The binder covers a mixed patch on a DUF4178 domain-containing protein from Erythrobacter sp. YT30: a strand with exposed backbone, several hydrophobic side chains, and a short acidic helix running into a loop.

Target sequence: MIPRVSGFSIAELELREPDSGWGLFEIGQVNWSTESGRLDVVMSDNLGELCLSFVEPISFRSQDEGDMIDYWAVRQDEDIDVAPLYSIEKSAYLAGLSGNAVSSFNGKLSHWLVAGNNQCVEVITYAENCPTVVETERY

Starting nanobody (VHH): DVQLQASGGGSVQAGGSLRLSCVASQNIFSEYTAGWYRQVPGSQRERVALISKNFIYLAGSVEGRFTISRDNAKNSIYLQMNNLKPEDSAVYYCRATGGGDYWGQGTQVTVSS

In silico complex, binder last:
Amino acid sequence: MIPRVSGFSIAELELREPDSGWGLFEIGQVNWSTESGRLDVVMSDNLGELCLSFVEPISFRSQDEGDMIDYWAVRQDEDIDVAPLYSIEKSAYLAGLSGNAVSSFNGKLSHWLVAGNNQCVEVITYAENCPTVVETERY
Amino acid sequence: DVQLQASGGGSVQAGGSLRLSCVASQNIFSEYTAGWYRQVPGSQRERVALISKNFIYLAGSVEGRFTISRDNAKNSIYLQMNNLKPEDSAVYYCRATGGGDYWGQGTQVTVSS
Repeated sequence: MIPRVSGFSIAELELREPDSGWGLFEIGQVNWSTESGRLDVVMSDNLGELCLSFVEPISFRSQDEGDMIDYWAVRQDEDIDVAPLYSIEKSAYLAGLSGNAVSSFNGKLSHWLVAGNNQCVEVITYAENCPTVVETERY
Repeated sequence: DVQLQASGGGSVQAGGSLRLSCVASQNIFSEYTAGWYRQVPGSQRERVALISKNFIYLAGSVEGRFTISRDNAKNSIYLQMNNLKPEDSAVYYCRATGGGDYWGQGTQVTVSS
């Protein structure tokens, strides 16, 4: 299955000027809390620090950035902006979960890719649970 | 031409809660980035919370206390403001951006200690 990056740059939130862009983020922390049901991914670039929060993730995994080459090829082919966070369609990760109760949700799931220069984190959530972005520091 | 109307401001003691509403004259919130800014006299407007089609933004100063939500059937967005502090006192403006850039009238929030 070839993934489709229906990529969203969080630039749609207009947190940074278009010309300043999004630098090369490094993921510094991945924090899962069973108490809150929240996965927090803390990442930074040369302009600041972001915390990306995912409520009630169904599954998540850390992946080497070099293993994401198919996603990067789709991003380039579709001229999708470089960003710290993408939505993935036609997800092989999600399809690999289809033998579990997850497949019974009838496409009510979303696959998110948090893109760091040092690693990536993939997260499966319920579709109604939008990720929350917090700019925790601006340099 | 889209019009935004903000409401729900008021006076509350510290620790209290308020809920702001912003109603659009047309169905724009499903596709537009929308949210809340606040301004204290003599300062620039500060981004507080935004909601887009795919993401939510919260300022670090309000994370954990404020929640933004959207009801596309009512052409509305909301800001639930909990555990209010005196530094949250400001005029709150709703805004929507997409094919245009629209601002609502401000609604005053005053938090007394």

Residues are numbered sequentially along each chain, not by an antibody scheme. Nothing here has been made or tested, so all structures and binding effects are predictions.

The binder's CDR2 makes most of the starting contacts. Its I56 and L58 form backbone hydrogen bonds along the target's P131 to V133, while L50, N54, F55 and Y57 cover the stretch from target F8 to L15. From the framework, R47 hydrogen-bonds to the backbone of target E14, and E63 pairs with target R38. Each candidate modifies the best design so far, the parent sequence.

## Candidate 1

Suppose we introduce N54R+L58V. Is binding predicted to drop? Yes, it is. In CDR2, arginine keeps asparagine's contact with target F8 and adds W112, while valine preserves leucine's contacts with target T132 and V133. These contacts don't explain the loss, and the parent stays.

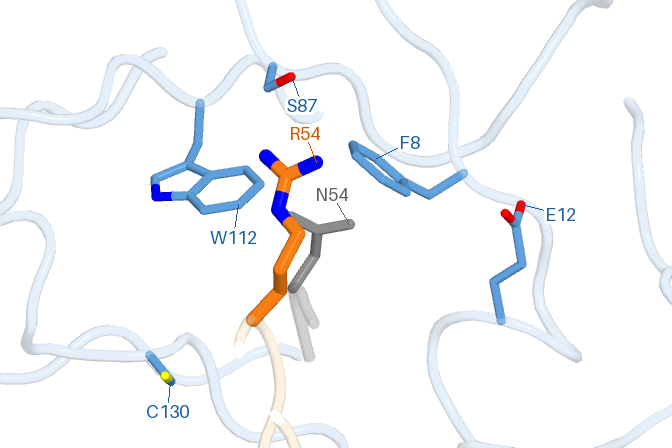
N54R near target F8 and W112, with the old side chain gray, the new one orange and target residues blue. The close-ups each come from a single predicted structure, whose polar contacts are dashed; the text counts only contacts that most of the models share.

## Candidate 2

Is S52H+K53I good or bad for predicted binding? Very bad. In the parent's CDR2, S52 has no steady partner and K53 only grazes target C130. The candidate has no reliable docked position, so we can't tell which change is responsible.

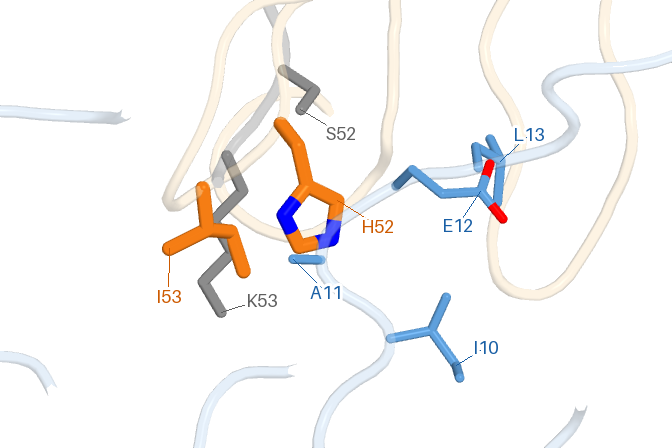
S52H+K53I beside target I10, A11, E12 and L13.

## Candidate 3

Is N54R+F55V tolerated without a predicted loss of affinity? Yes, and modelled affinity even improves. Where asparagine touched only target F8, R54 also lies against W112, hydrogen-bonds to S87 and forms a salt bridge with E89. V55 keeps target F8 but gives up phenylalanine's contacts with E12 and L13, and binder Y57 picks up L13. Either change could be helping, and both enter the parent sequence.

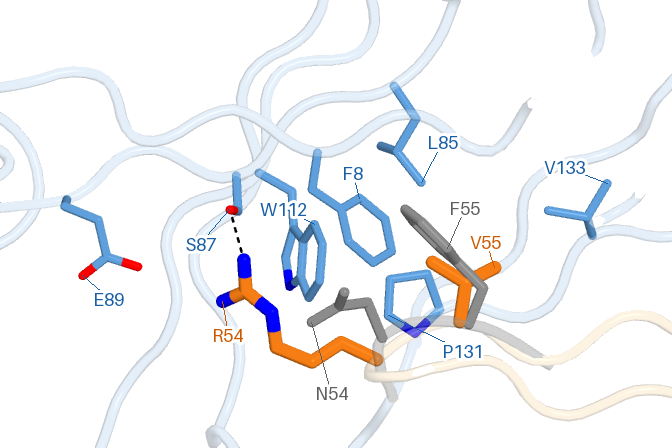
N54R+F55V among target F8, S87, E89 and W112.

## Candidate 4

Before I56S+R95S goes on an order sheet, is it expected to hurt binding? Yes, severely. The binder docks differently, and S56 loses isoleucine's packing against target C130 and T132 along with its backbone bonds. In CDR3, S95 trades arginine's salt bridge with target E14 for a brush with Q76. Two likely anchors go at once.

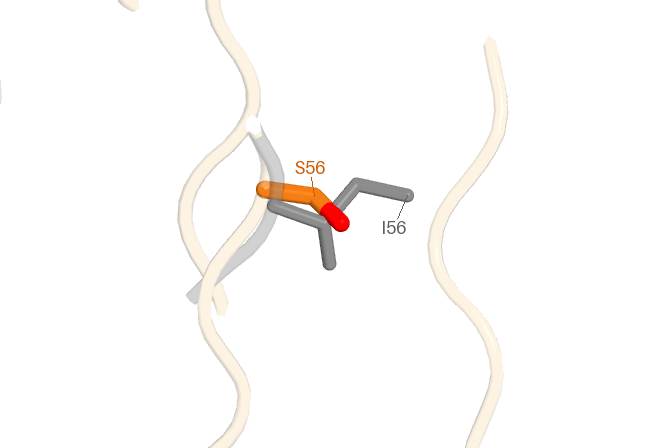
I56S, with the old binder laid onto the new pose and no target residue near enough to draw.

## Candidate 5

Does V55E make the binder bind better in the model? No, predicted binding is far worse, with no dependable pose. Valine rests against target F8, and a carboxylate is probably costly to bury beside that aromatic ring.

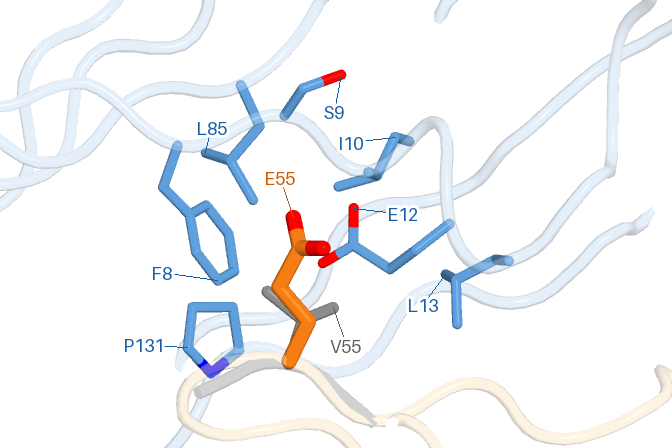
V55E laid onto the parent's pose, near target F8, E12, L13 and L85.

## Candidate 6

Where does R54K+L58A stand against the parent in predicted binding? Far behind, without a convincing pose. Lysine keeps the charge but lacks the flat end of arginine, which lies near target F8 and W112. Alanine offers less surface than leucine to target T132. Their separate effects are unknown.

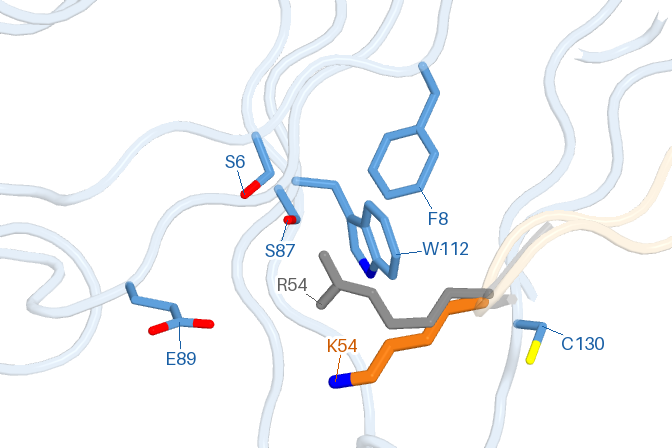
R54K near target F8, S87, E89 and W112.

## Candidate 7

With L50P+I56V in place, is binding predicted to drop? Yes, sharply, and no trustworthy complex emerges. In the parent, L50 touches target L13 and I56 lies along C130 to V133. Proline may distort CDR2, and valine may leave a gap.

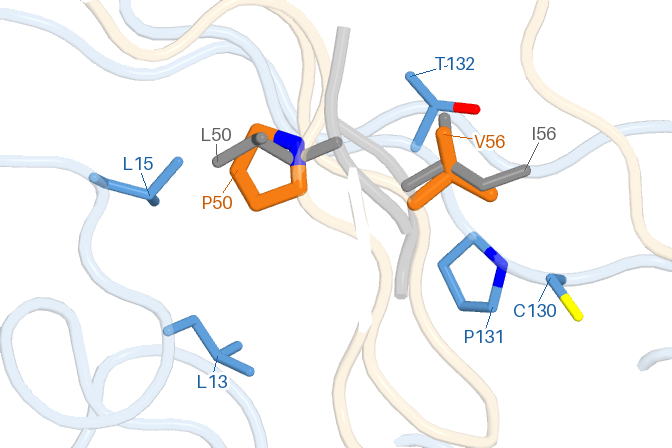
L50P+I56V facing target L13, L15, C130 and T132.

## Candidate 8

Good or bad for predicted binding: I56L+R95S? Very bad, with the pose left uncertain. Leucine preserves the hydrophobic character facing target C130 and T132 but alters the shape, and serine cannot replace the salt bridge to target E14. The change shared with candidate 4 casts suspicion on R95S without isolating it.

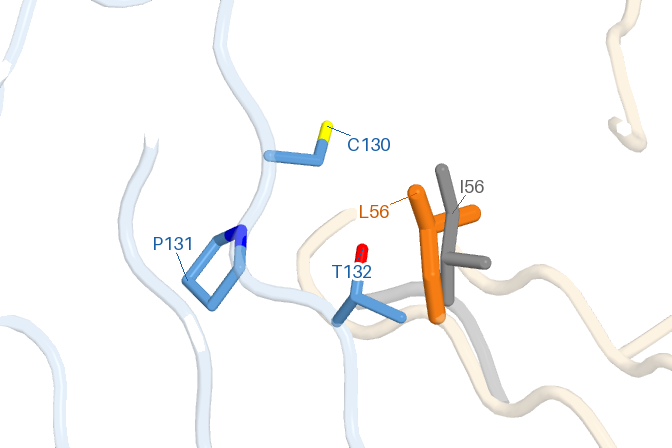
I56L laid onto the parent's pose, beside target C130, P131 and T132.

## Candidate 9

Is R54Q tolerated without a predicted loss of affinity? Yes, computed affinity is about the same. Glutamine keeps target W112 but loses F8, the S87 hydrogen bond and the E89 salt bridge. Positive charge here therefore looks dispensable, though the parent retains R54.

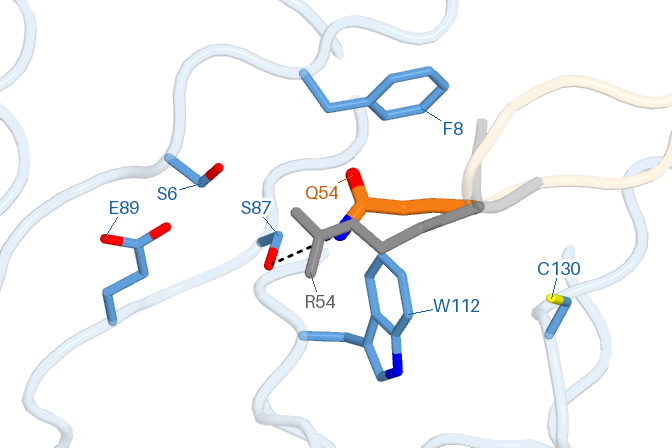
R54Q near target F8, S87, E89 and W112.

## Candidate 10

Before anyone orders I28V+Y57V, is it predicted to hurt binding? No, it is predicted to help. Position 28, in CDR1, has no steady target contact either way. V57 touches target L13 and L15 just as tyrosine did.

Nearby, binder L50 gains contact with target E14, K53 with F8, and V55 with L13. Binder R47 loses target L15, and R54 loses its bond to S87. The smaller residue at 57 may let CDR2 settle differently, but it is never tried alone. Both changes carry forward.

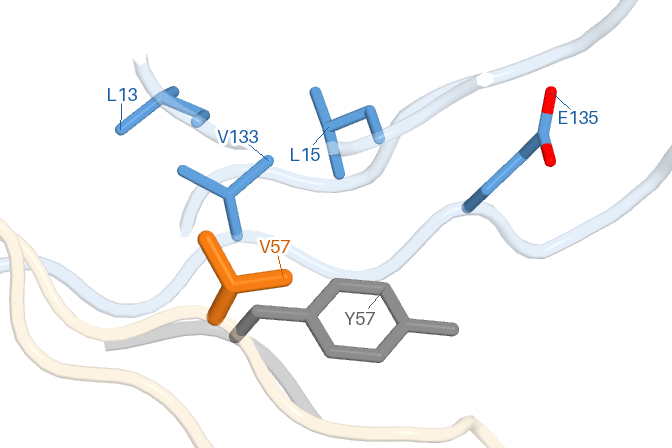
Y57V beside target L13 and L15.

## Candidate 11

Does L58Y improve predicted binding? Yes, and it joins the parent sequence. Like leucine, tyrosine sits against target T132 and makes a backbone bond with V133. With no new partner to explain the gain, one possibility is that the broad ring covers the strand better.

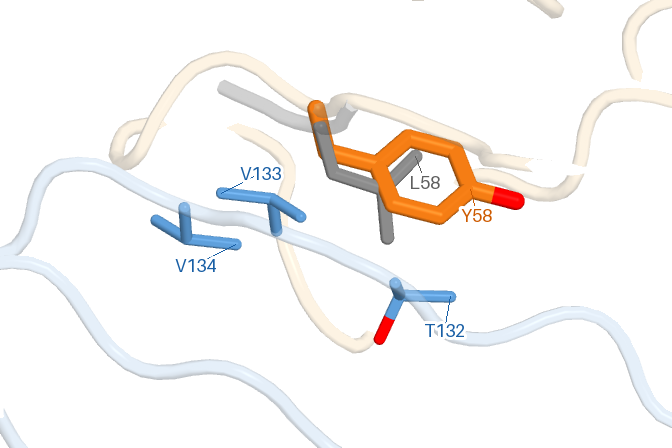
L58Y along target T132, V133 and V134.

## Candidate 12

How does S52D+G100N compare with the parent in predicted binding? It falls behind. The parent's S52 now hydrogen-bonds to target E12, and aspartate replaces that bond with a probable repulsion between two acids. Position 100, in CDR3, has no steady target contact before or after.

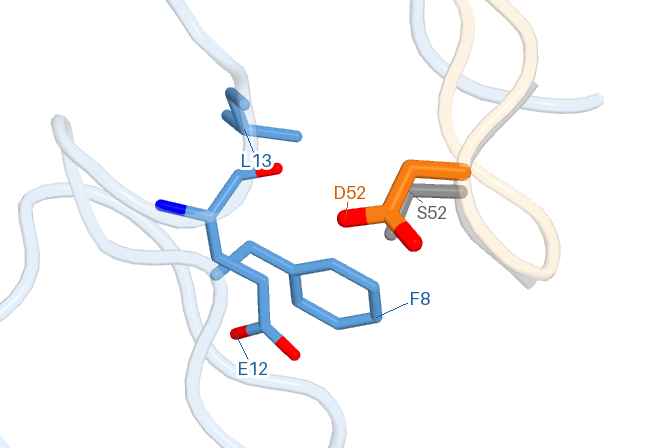
S52D near target F8, E12 and L13.

## Candidate 13

Assume we make F29L+S52D. Is binding predicted to drop? Yes, by a lot. D52 loses serine's bond to target E12 and only skims L13, although binder R47 regains target L15. Neither residue at CDR1 position 29 steadily touches the target, so any effect there is probably indirect.

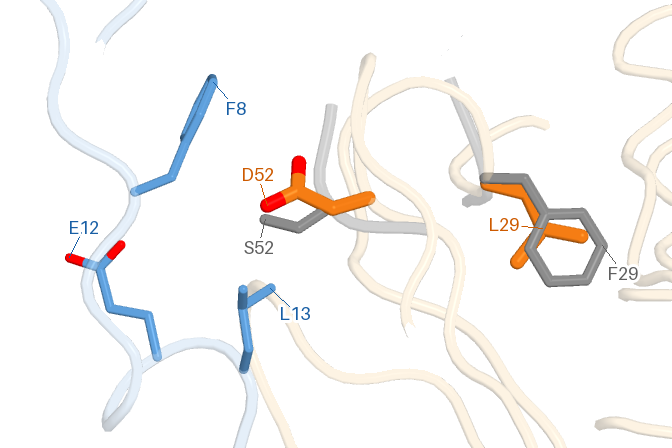
F29L+S52D, with target F8, E12 and L13.

## Candidate 14

Is A34I good or bad for predicted binding? Neither. This CDR1 position has no lasting target contact as alanine or isoleucine, and the added bulk seems to be accommodated. The parent is unchanged.

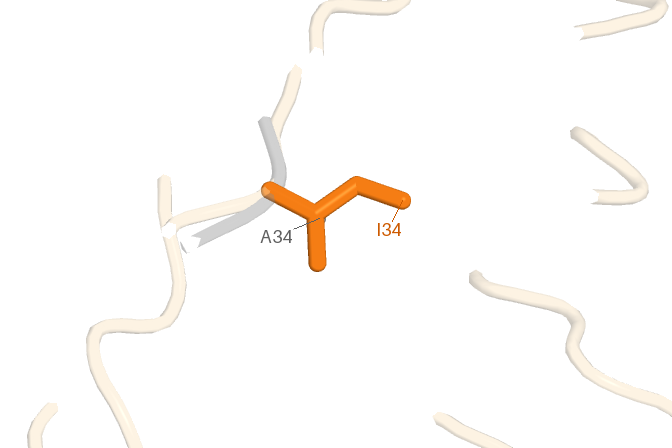
A34I, with no target residue close enough to draw.

## Candidate 15

Is L50F tolerated without a predicted loss of affinity? No, modelled affinity falls steeply. Phenylalanine keeps leucine's contact with target E14 and adds L15, and binder R54 regains its bond to target S87. However, binder S52 loses its bond to target E12. The ring may be crowding its neighbors out of position.

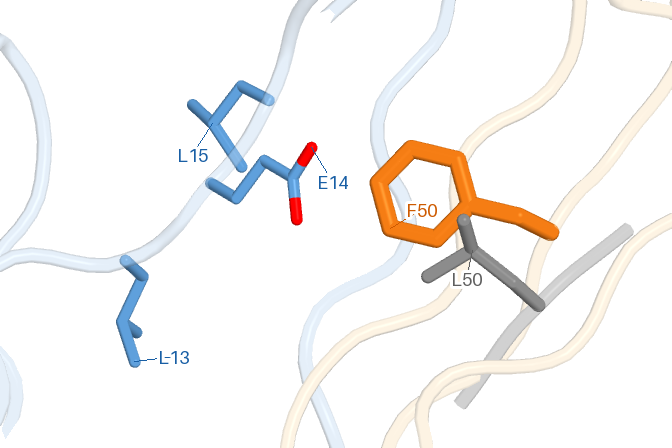
L50F against target L13, E14 and L15.

## Candidate 16

If A34I+G100N were up for ordering, should we expect binding to suffer? No, the prediction is essentially neutral, and the parent stays. Neither position engages the target before or after. G100N looks harmless here, which points toward S52D as the problem in candidate 12.

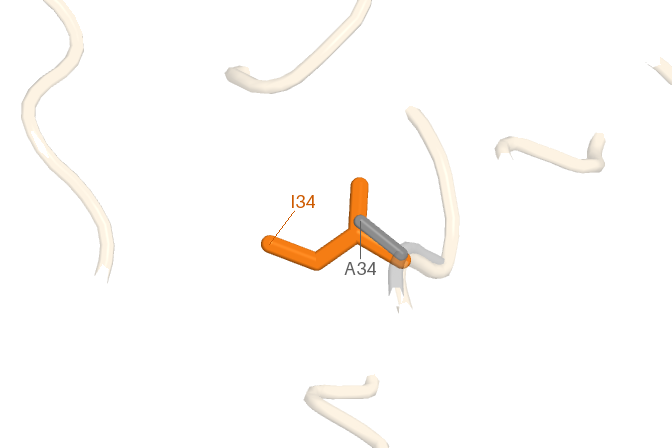
A34I, with no target residue within drawing range.

## Candidate 17

Does F29L+T97G strengthen predicted binding? No, it is much weaker. Neither position 29 nor CDR3 position 97 has a steady target contact, old or new, so contacts offer no explanation. Losing an aromatic ring or adding a flexible glycine could unsettle the binder's own loops.

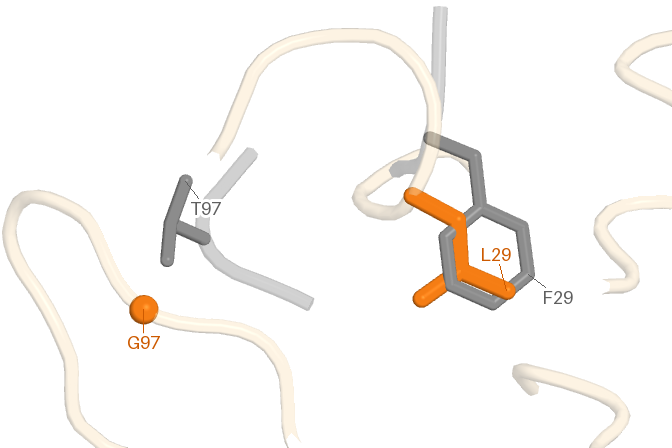
F29L+T97G, with no target residue near enough to show.

## Candidate 18

Where does V55D stand relative to the parent in predicted binding? Far behind, with no credible pose. By now V55 nestles among target F8, L13, L85 and W112. Like glutamate earlier, aspartate probably pays heavily for bringing a charge into this hydrophobic pocket.

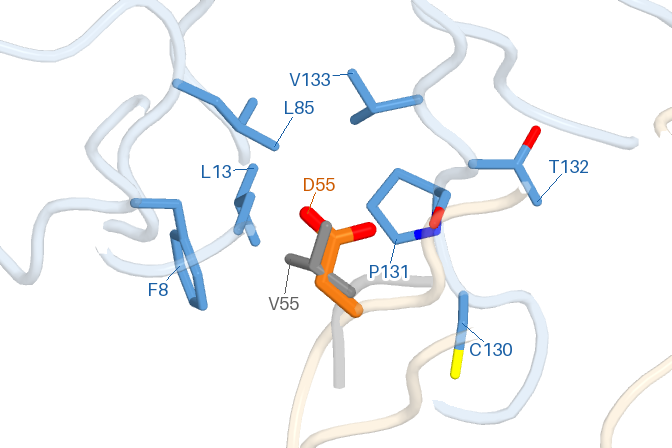
V55D laid onto the parent's pose, near target F8, L13, L85 and P131.

## What this target wants

The best design is candidate 11, which carries I28V+N54R+F55V+Y57V+L58Y. It is predicted to bind far better than the start, with a confidently modelled interface.

Final sequence: DVQLQASGGGSVQAGGSLRLSCVASQNVFSEYTAGWYRQVPGSQRERVALISKRVIVYAGSVEGRFTISRDNAKNSIYLQMNNLKPEDSAVYYCRATGGGDYWGQGTQVTVSS

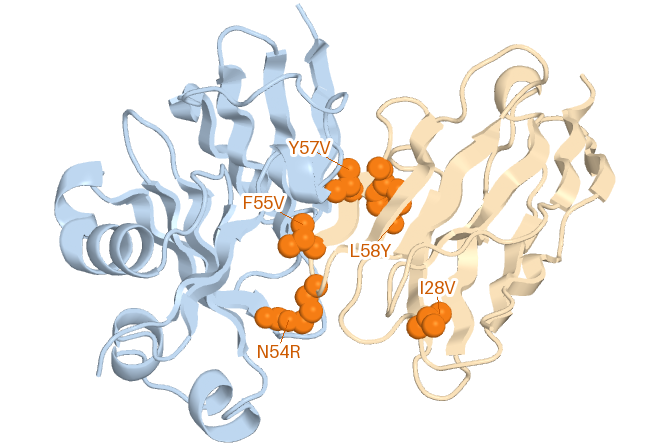
The whole final complex, with the target pale blue, the binder pale orange and side chains that differ from the start as orange spheres.

The predictions favor a CDR2 that pairs with the target's P131 to V133 backbone through I56 and Y58, with tyrosine preferred over leucine at 58. They favor a nonpolar residue at 55 for the pocket around target F8, and valine serves both there and at 57, against target L13 and L15. At 54, arginine or glutamine can lie against target W112.

On the acidic side, the favored arrangement has binder S52 hydrogen-bonding to target E12, while binder Y37, R47 and R95 make polar contacts with target E14 and L50 rests against it.

The predictions argue against acids at binder positions 55 and 52, and against phenylalanine at 50. Keeping F29, I56 and R95 also looks prudent, although each is only ever changed alongside another residue.